A nanobody on the helical surface of a DUF982 protein

The surface covered by this nanobody, on a DUF982 domain-containing protein from Phyllobacteriaceae, was built from helices and a short connecting loop. It mixed charged and polar side chains with exposed hydrophobic ones.

Target sequence: MTHTEPCQVIAFPLILRVGKIRDVATKMLAKSTDRHAESYRDQVTAALLCHLSRIGIPQGEQDKQLTTFWSAVQTEIIRQSYRQQA

Starting nanobody: QVQLVETGGGLVQPGGSLRLSCTASGFTIGSYDTNWVRQAPGKGLEWLSGITSSRAFKYYADSVKGRFTISRDNAKNTLYLQMNSLQPDDTAVYFCAKGSFWLLVLFPNSEEIIWGQGTQVTVSS

Backbone model:
């Protein structure tokens, strides 16, 4: 375990990427079919896993971060859809 | 002939537990997102929990988080919902569904969703 405190803290939590969460939610809502939206989700997940692996995040932490990220995206999808109807 | 069949509903006292099962036929349950949804008497559909096809990520509505647990047994082609600390407000018909989270929440009438027949859960003294 190496600790270079300032860089590691800033780089890790996907949940802090509020702009990414909103962007992904917007793109999910814009997909024309459920199949396209599922494909996009899997594409985003694969890209995020590749990134987390490249920077050395252990697999268990990768799964935790992705579950938290997609939960935040689900909440944002609901928020955006409700706003559009209001 | 794609089908989902729920079992395990029944009458339970407040504070009790039930485990619901949903067996798929005609498709492999682990290859698709699958969910639990309920409908209380006179109410609309309420999404409760889902599990994704890849990596089996699990999600919960705030109303059931901490009390309900979704799981999947791919060998038995079966989805489960463990419900603990049940209260009268949990009384509903419980459905399993094949489809994505946003499809079920935003477009519940979509023909892309495969619904089970539902199982009644009644929480009453």
């Amino acid at each position: 375990m190496t600790h270079t405190e300032p860089c590691q803290v800033i780089a890790f939590p996907l949940i802090l990427r509020v702009g990414k969460i909103r962007d992904v939610a917007t793109k999910m809502l814009a997909k024309s079919t459920d199949r396209h939206a599922e494909s996009y989700r899997d594409q985003v997940t694969a890209a995020l896993l590749c990134h987390l692996s490249r920077i050395g995040i252990p697999q268990g932490e990768q799964d935790k971060q992705l579950t938290t990220f997609w939960s935040a995206v689900q909440t944002e999808i609901i928020r955006q859809s409700y706003r559009q109807q209001a | 002939q794609v089908q989902l069949v729920e079992t395990g509903g029944g009458l339970v006292q407040p504070g009790g537990s039930l485990r619901l099962s949903c067996t798929a036929s005609g498709f492999t349950i682990g290859s698709y997102d699958t969910n639990w949804v309920r409908q209380a008497p006179g109410k609309g559909l309420e999404w409760l929990s889902g599990i994704t096809s890849s990596r089996a990520f699990k999600y919960y509505a705030d109303s059931v988080k901490g009390r309900f647990t979704i799981s999947r047994d791919n060998a038995k082609n079966t989805l489960y919902l463990q419900m603990n600390s049940l209260q009268p407000d949990d009384t509903a018909v419980y459905f399993c569904a094949k489809g994505s989270f946003w499809l079920l929440v935003l477009f519940p009438n979509s023909e892309e969703i495969i619904w089970g027949q539902g199982t009644q859960v009644t929480v009453s003294s």

With each chain numbered sequentially, not by an antibody scheme, the site comprised two stretches of the target, Met28 to Leu49 and Leu66 to Ser81. The nanobody met them mainly through its CDR2 and CDR3 loops. Each variant was made from the best design so far, called the reference, and judged against it. All structures and effects came from computer predictions of the interface, and none was measured.

The series began with S54K/L106V. The binder's Ser54, in CDR2, only grazed target Asp42, while Leu106, in CDR3, rested on target Leu29. The pair was predicted to strengthen binding and became the reference. Lys54 formed a salt bridge with Asp42, Val106 nearly let go of Leu29, and the binder's Trp102 moved its hydrogen bond from target Asp34 to the backbone of target Met28. The new charge pair was a plausible source of the gain, although neither change was tested alone.

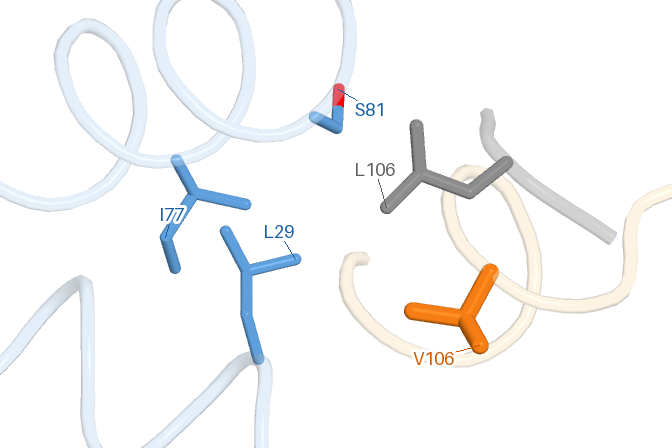
The L106V change, with the old side chain in gray, the new one in orange and target Leu29, Ile77 and Ser81 in blue. Here and below, any dashes link polar atoms that lie close in one sampled model; the text goes by what most predictions agree on, which may be fewer bonds.

R55K exchanged one positive CDR2 residue for another where Arg55 lay against target Leu49. Predicted binding weakened, and the arginine stayed. Lys55 found no stable partner, which suggested that this position depended more on reaching and covering the leucine than on charge.

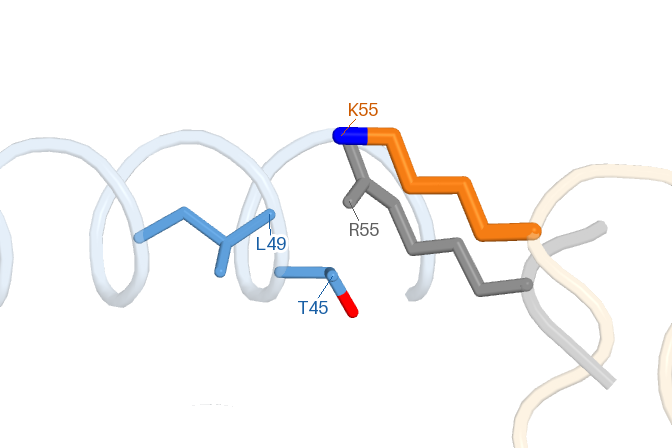
R55K beside target Thr45 and Leu49.

W102R/V105T altered two CDR3 residues. Trp102 had bonded to the backbone of target Met28 and lain across the target's Lys31 to Asp34 and Ala37, while Val105 had brushed target Ile77 and Ser81. Predicted binding was essentially unchanged, and neither change was kept. Arg102 hydrogen-bonded to the backbones of Met28 and Lys31 and paired with Asp34, and Thr105 met target Ile78. These polar links may have made up for the lost ring surface.

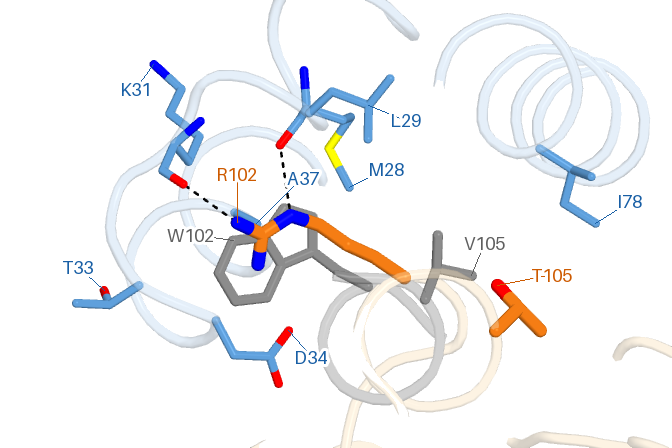
W102R/V105T with target Met28, Lys31, Asp34, Ala37 and Ile78.

F57I replaced an aromatic CDR2 side chain that sat against target Thr45 and Leu66. This single change was predicted to strengthen binding greatly and was carried forward. Ile57 touched the same two residues, but new contacts appeared around it. The backbone of binder Lys58 hydrogen-bonded to target Thr67, and the framework residues Trp47 and Tyr60 reached target Gln74 and Thr67, respectively. The smaller branched side chain probably let this whole flank of the nanobody settle closer to the helix.

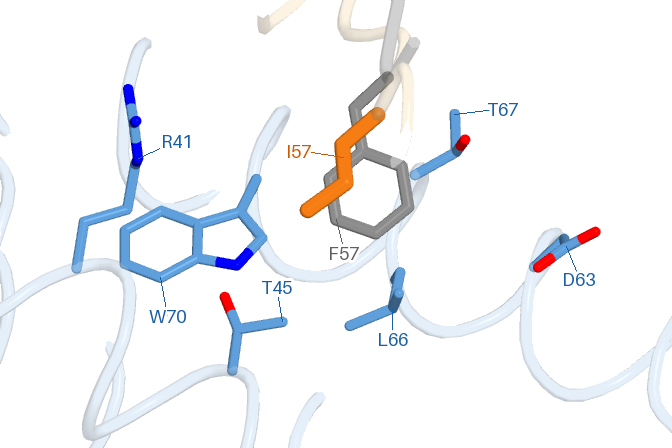
F57I among target Thr45, Leu66, Thr67 and Trp70.

L103F put a ring in CDR3 where Leu103 made only glancing contact with target Asp34. The change was predicted to weaken binding severely and was dropped. The complex could no longer be placed reliably, so no contacts explained the loss. A rigid aromatic group may have fitted poorly beside the acidic residue.

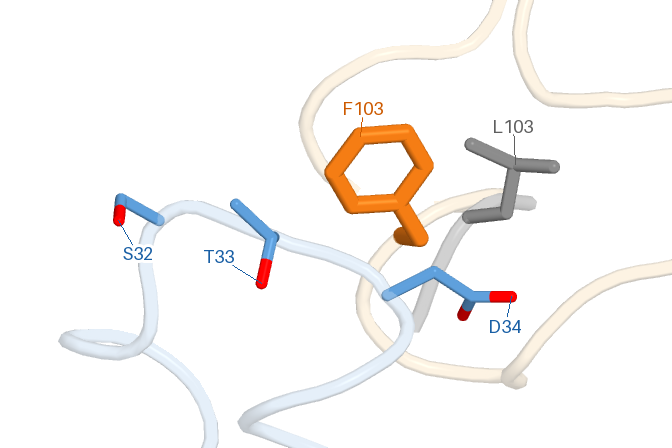
L103F near target Ser32, Thr33 and Asp34.

D33G/L103V shortened the same leucine and removed the side chain of the binder's Asp33, in CDR1, which had formed a salt bridge with target Arg41. Modelled binding was far weaker, and the reference stood. The binding geometry was again uncertain. Loss of the salt bridge was a reasonable suspect, but the valine could have contributed.

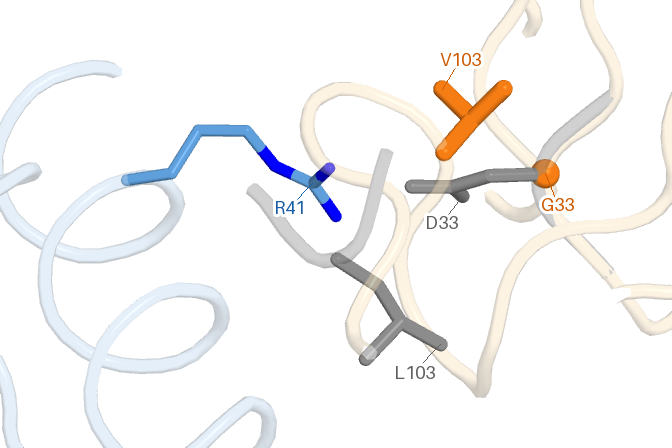
D33G/L103V laid onto the pose of the earlier design, with target Arg41.

R55K/L103F combined two earlier changes, at the arginine lying on target Leu49 and the leucine skimming target Asp34. Together they were predicted to weaken binding sharply and were set aside. No dependable arrangement emerged, but the result agreed with the cost of each change alone.

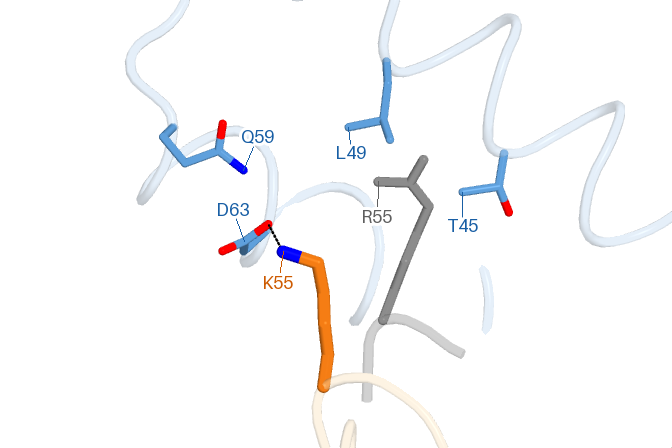
R55K with target Thr45, Leu49, Gln59 and Asp63.

R55Y/F101T added a ring to CDR2 and took one from CDR3. Arg55 had touched target Leu49, and Phe101 had covered target Gln74, Ile77 and Ile78. This variant was predicted to bind more strongly and became the reference. Tyr55 spread over target Asp42, Thr45, Ala46 and Leu49, and Thr101 hydrogen-bonded to Gln74. The binder's Lys54 stayed against Asp42 but lost its salt bridge. The tyrosine's broad face, spanning two helical turns, and the new hydrogen bond could each have helped.

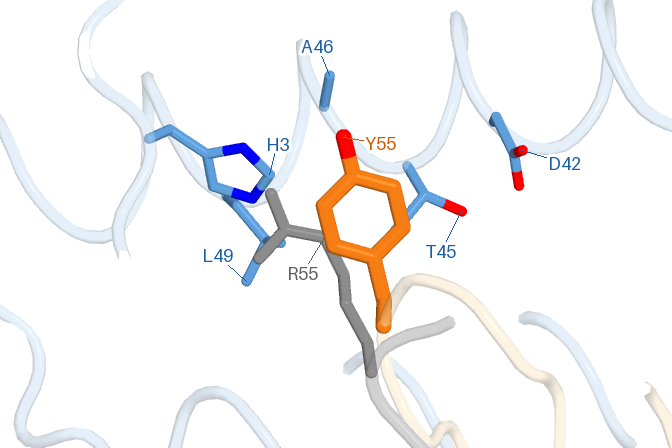
R55Y alongside target Asp42, Thr45, Ala46 and Leu49.

Y55R/P108G put arginine back in place of that tyrosine and changed Pro108, a CDR3 residue with no lasting target contact. The prediction was for weaker binding, so both changes were discarded. Arg55 kept only target Leu49, and Gly108 made no steady contact either. This supported a role for the tyrosine's wider coverage, though glycine might also have loosened the loop.

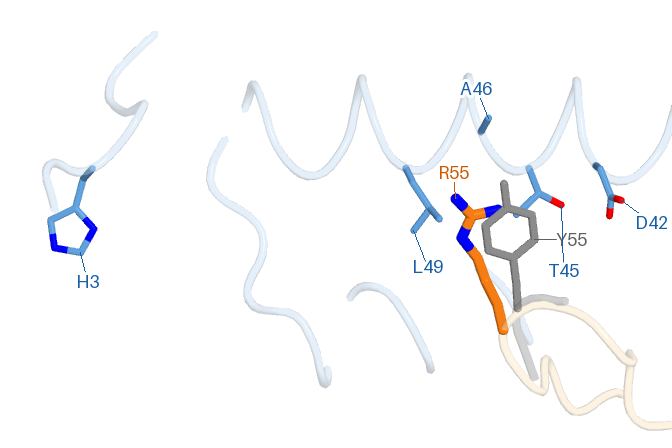
Y55R alongside target Asp42, Thr45, Ala46 and Leu49.

T101P changed the threonine that both touched and hydrogen-bonded to target Gln74. Proline was predicted to strengthen binding and entered the reference. It bonded to Gln74 through its backbone, while the binder's Tyr59 and Trp102 lost contact with target Ser71 and Ser32, respectively. The contacts alone did not explain the gain. Because proline restricts the backbone, it may have held CDR3 in a shape suited to the site.

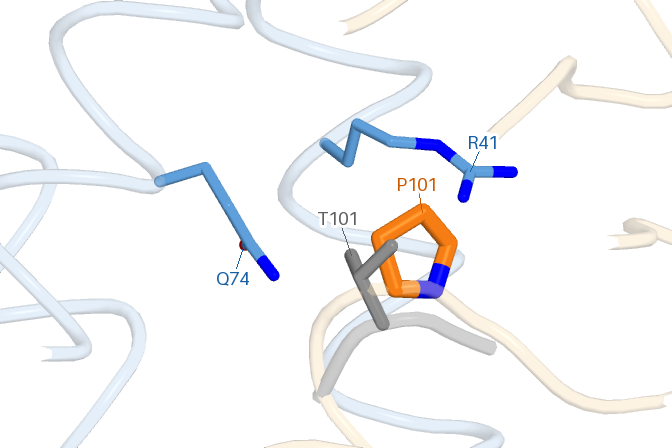
T101P with target Arg41 and Gln74.

In I57R/L103F, a charge replaced the isoleucine nestled among target Thr45, Leu66 and Trp70, and a ring replaced the leucine that now rested on target Asp34. A large loss of binding was predicted, and the variant was not kept. Arg57 formed a salt bridge with target Asp63 and Phe103 touched target Thr33 and Asp34, but the nanobody shifted and its Tyr55 lost most of its contacts. Arginine probably suited the largely hydrophobic patch poorly, although L103F had already been costly alone.

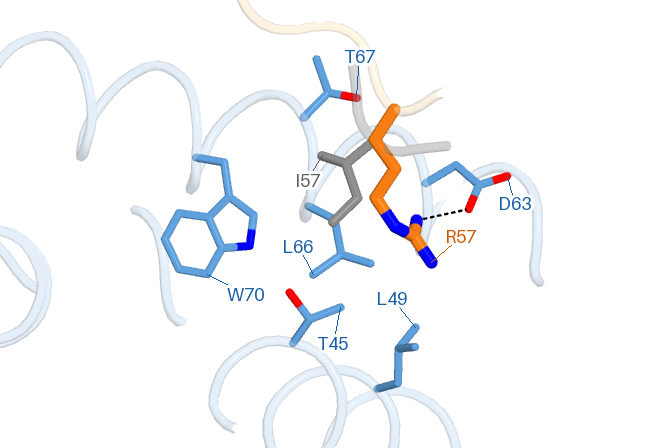
I57R among target Thr45, Asp63, Leu66 and Trp70.

D33N/S100T neutralized binder Asp33, which paired with target Arg41 but also lay near the like charge of target Glu38. It also enlarged Ser100 in CDR3, which bonded to target Asp34 and touched Glu38. Predicted binding fell steeply, leaving the reference in place. Asn33 hydrogen-bonded to Glu38 and Thr100 kept the bond to Asp34, but the binder's Pro101 and Trp102 lost their hydrogen bonds. Relieving the repulsion apparently did not repay the lost salt bridge, though the added methyl group may also have disturbed CDR3.

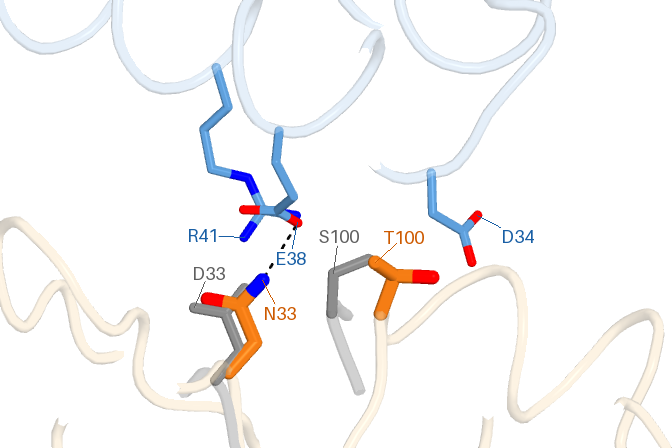
D33N/S100T with target Asp34, Glu38 and Arg41.

Y59P/L103I removed a CDR2 tyrosine that leaned on target Trp70 and Gln74, and swapped the leucine on target Asp34 for its isomer. The pair made no appreciable difference to predicted binding and was not adopted. Pro59 touched target Trp70 and Ser71, Ile103 stayed on Asp34, and binder Lys58 lost its backbone bond to target Thr67. Unless the changes offset each other, the tyrosine ring was dispensable and isoleucine was an adequate stand-in for leucine.

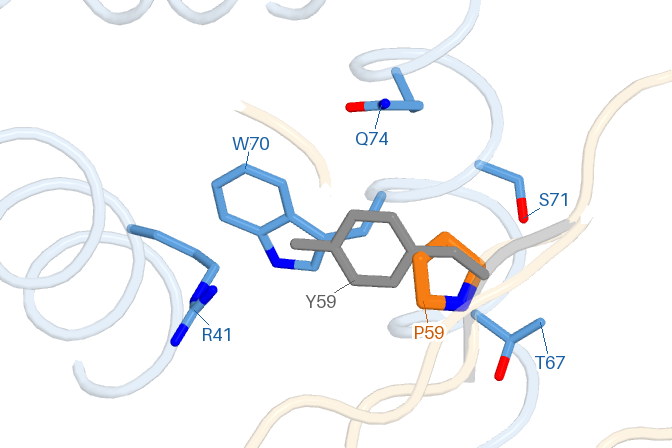
Y59P near target Thr67, Trp70, Ser71 and Gln74.

D33Q/V106Y changed the aspartate paired with target Arg41 and a valine in faint contact with target Leu29 and Ile77. It was predicted to weaken binding greatly and went no further. Gln33 held Arg41 by a hydrogen bond only, and Tyr106 bonded to the backbone of target Ser81, while the binder's Pro101 and Trp102 again lost their hydrogen bonds. A neutral amide seemed a poor substitute for the charge, although the bulky tyrosine could also have displaced CDR3.

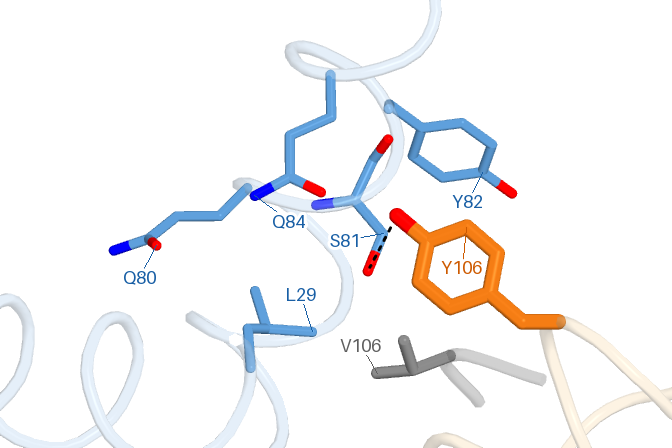
V106Y, with the old binder laid onto the new pose, near target Leu29, Ser81 and Tyr82.

D33S/L103Y placed hydroxyl-bearing side chains at the binder positions that had engaged target Arg41 and Asp34. Computed binding was much weaker, and the reference was retained. Ser33 hydrogen-bonded to target Glu38, Tyr103 lay on target Thr33 and Asp34, and binder Trp102 lost its bond to target Met28. Both the missing charge and the added ring echoed earlier losses, so either could have been responsible.

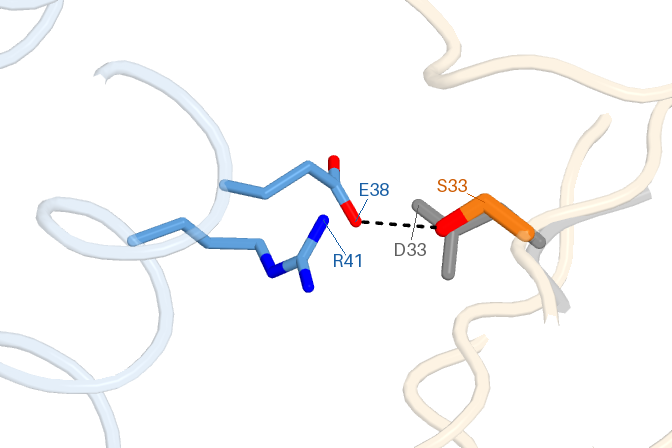
D33S with target Glu38 and Arg41.

V105K introduced a long, charged side chain where the CDR3 valine sat on target Ile78. It was predicted to weaken binding, and valine remained. Lys105 kept that contact and added a hydrogen bond to target Tyr82, but binder Trp102 came away from target Met28 and Lys31. Accommodating the lysine seemed to cost more elsewhere in the loop than it gained locally.

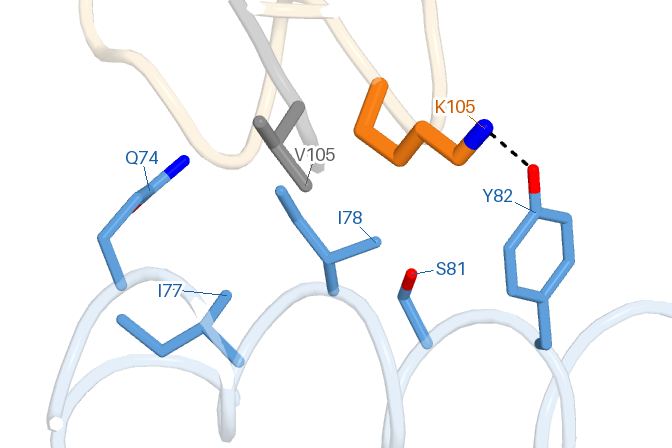
V105K beside target Ile77, Ile78, Ser81 and Tyr82.

The best design overall was the reference established by T101P. It differed from the start by S54K/R55Y/F57I/F101P/L106V and was predicted to bind far more strongly, with a confidently modelled interface.

Final nanobody: QVQLVETGGGLVQPGGSLRLSCTASGFTIGSYDTNWVRQAPGKGLEWLSGITSKYAIKYYADSVKGRFTISRDNAKNTLYLQMNSLQPDDTAVYFCAKGSPWLLVVFPNSEEIIWGQGTQVTVSS

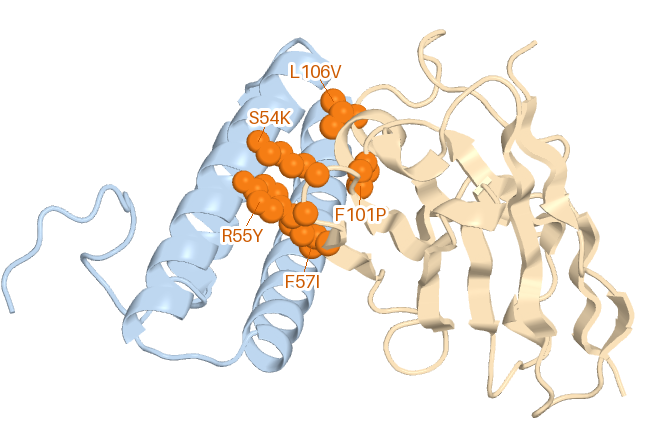
The whole final complex, with the target in pale blue, the binder in pale orange and the side chains that differ from the start as orange spheres.

Taken together, the predictions favored an aspartate at binder position 33, facing target Arg41. Every variant lacking it fared far worse, although each carried a second change. In CDR2 they favored a compact hydrophobic isoleucine at 57, against target Thr45, Leu66 and Trp70. On the evidence of paired changes, they also favored a broad tyrosine at 55 along the target helix from Asp42 to Leu49, with lysine beside it at 54. In CDR3 they favored proline at 101 by target Gln74, a large hydrogen-bond donor at 102 that reached the backbone of target Met28, leucine or isoleucine at 103, and a small uncharged residue at 105. The choices to avoid were an aromatic ring at 103, lysine at 55 or 105, phenylalanine and probably arginine at 57, and new polar contacts gained at the expense of those made by the binder's Tyr55 and Trp102.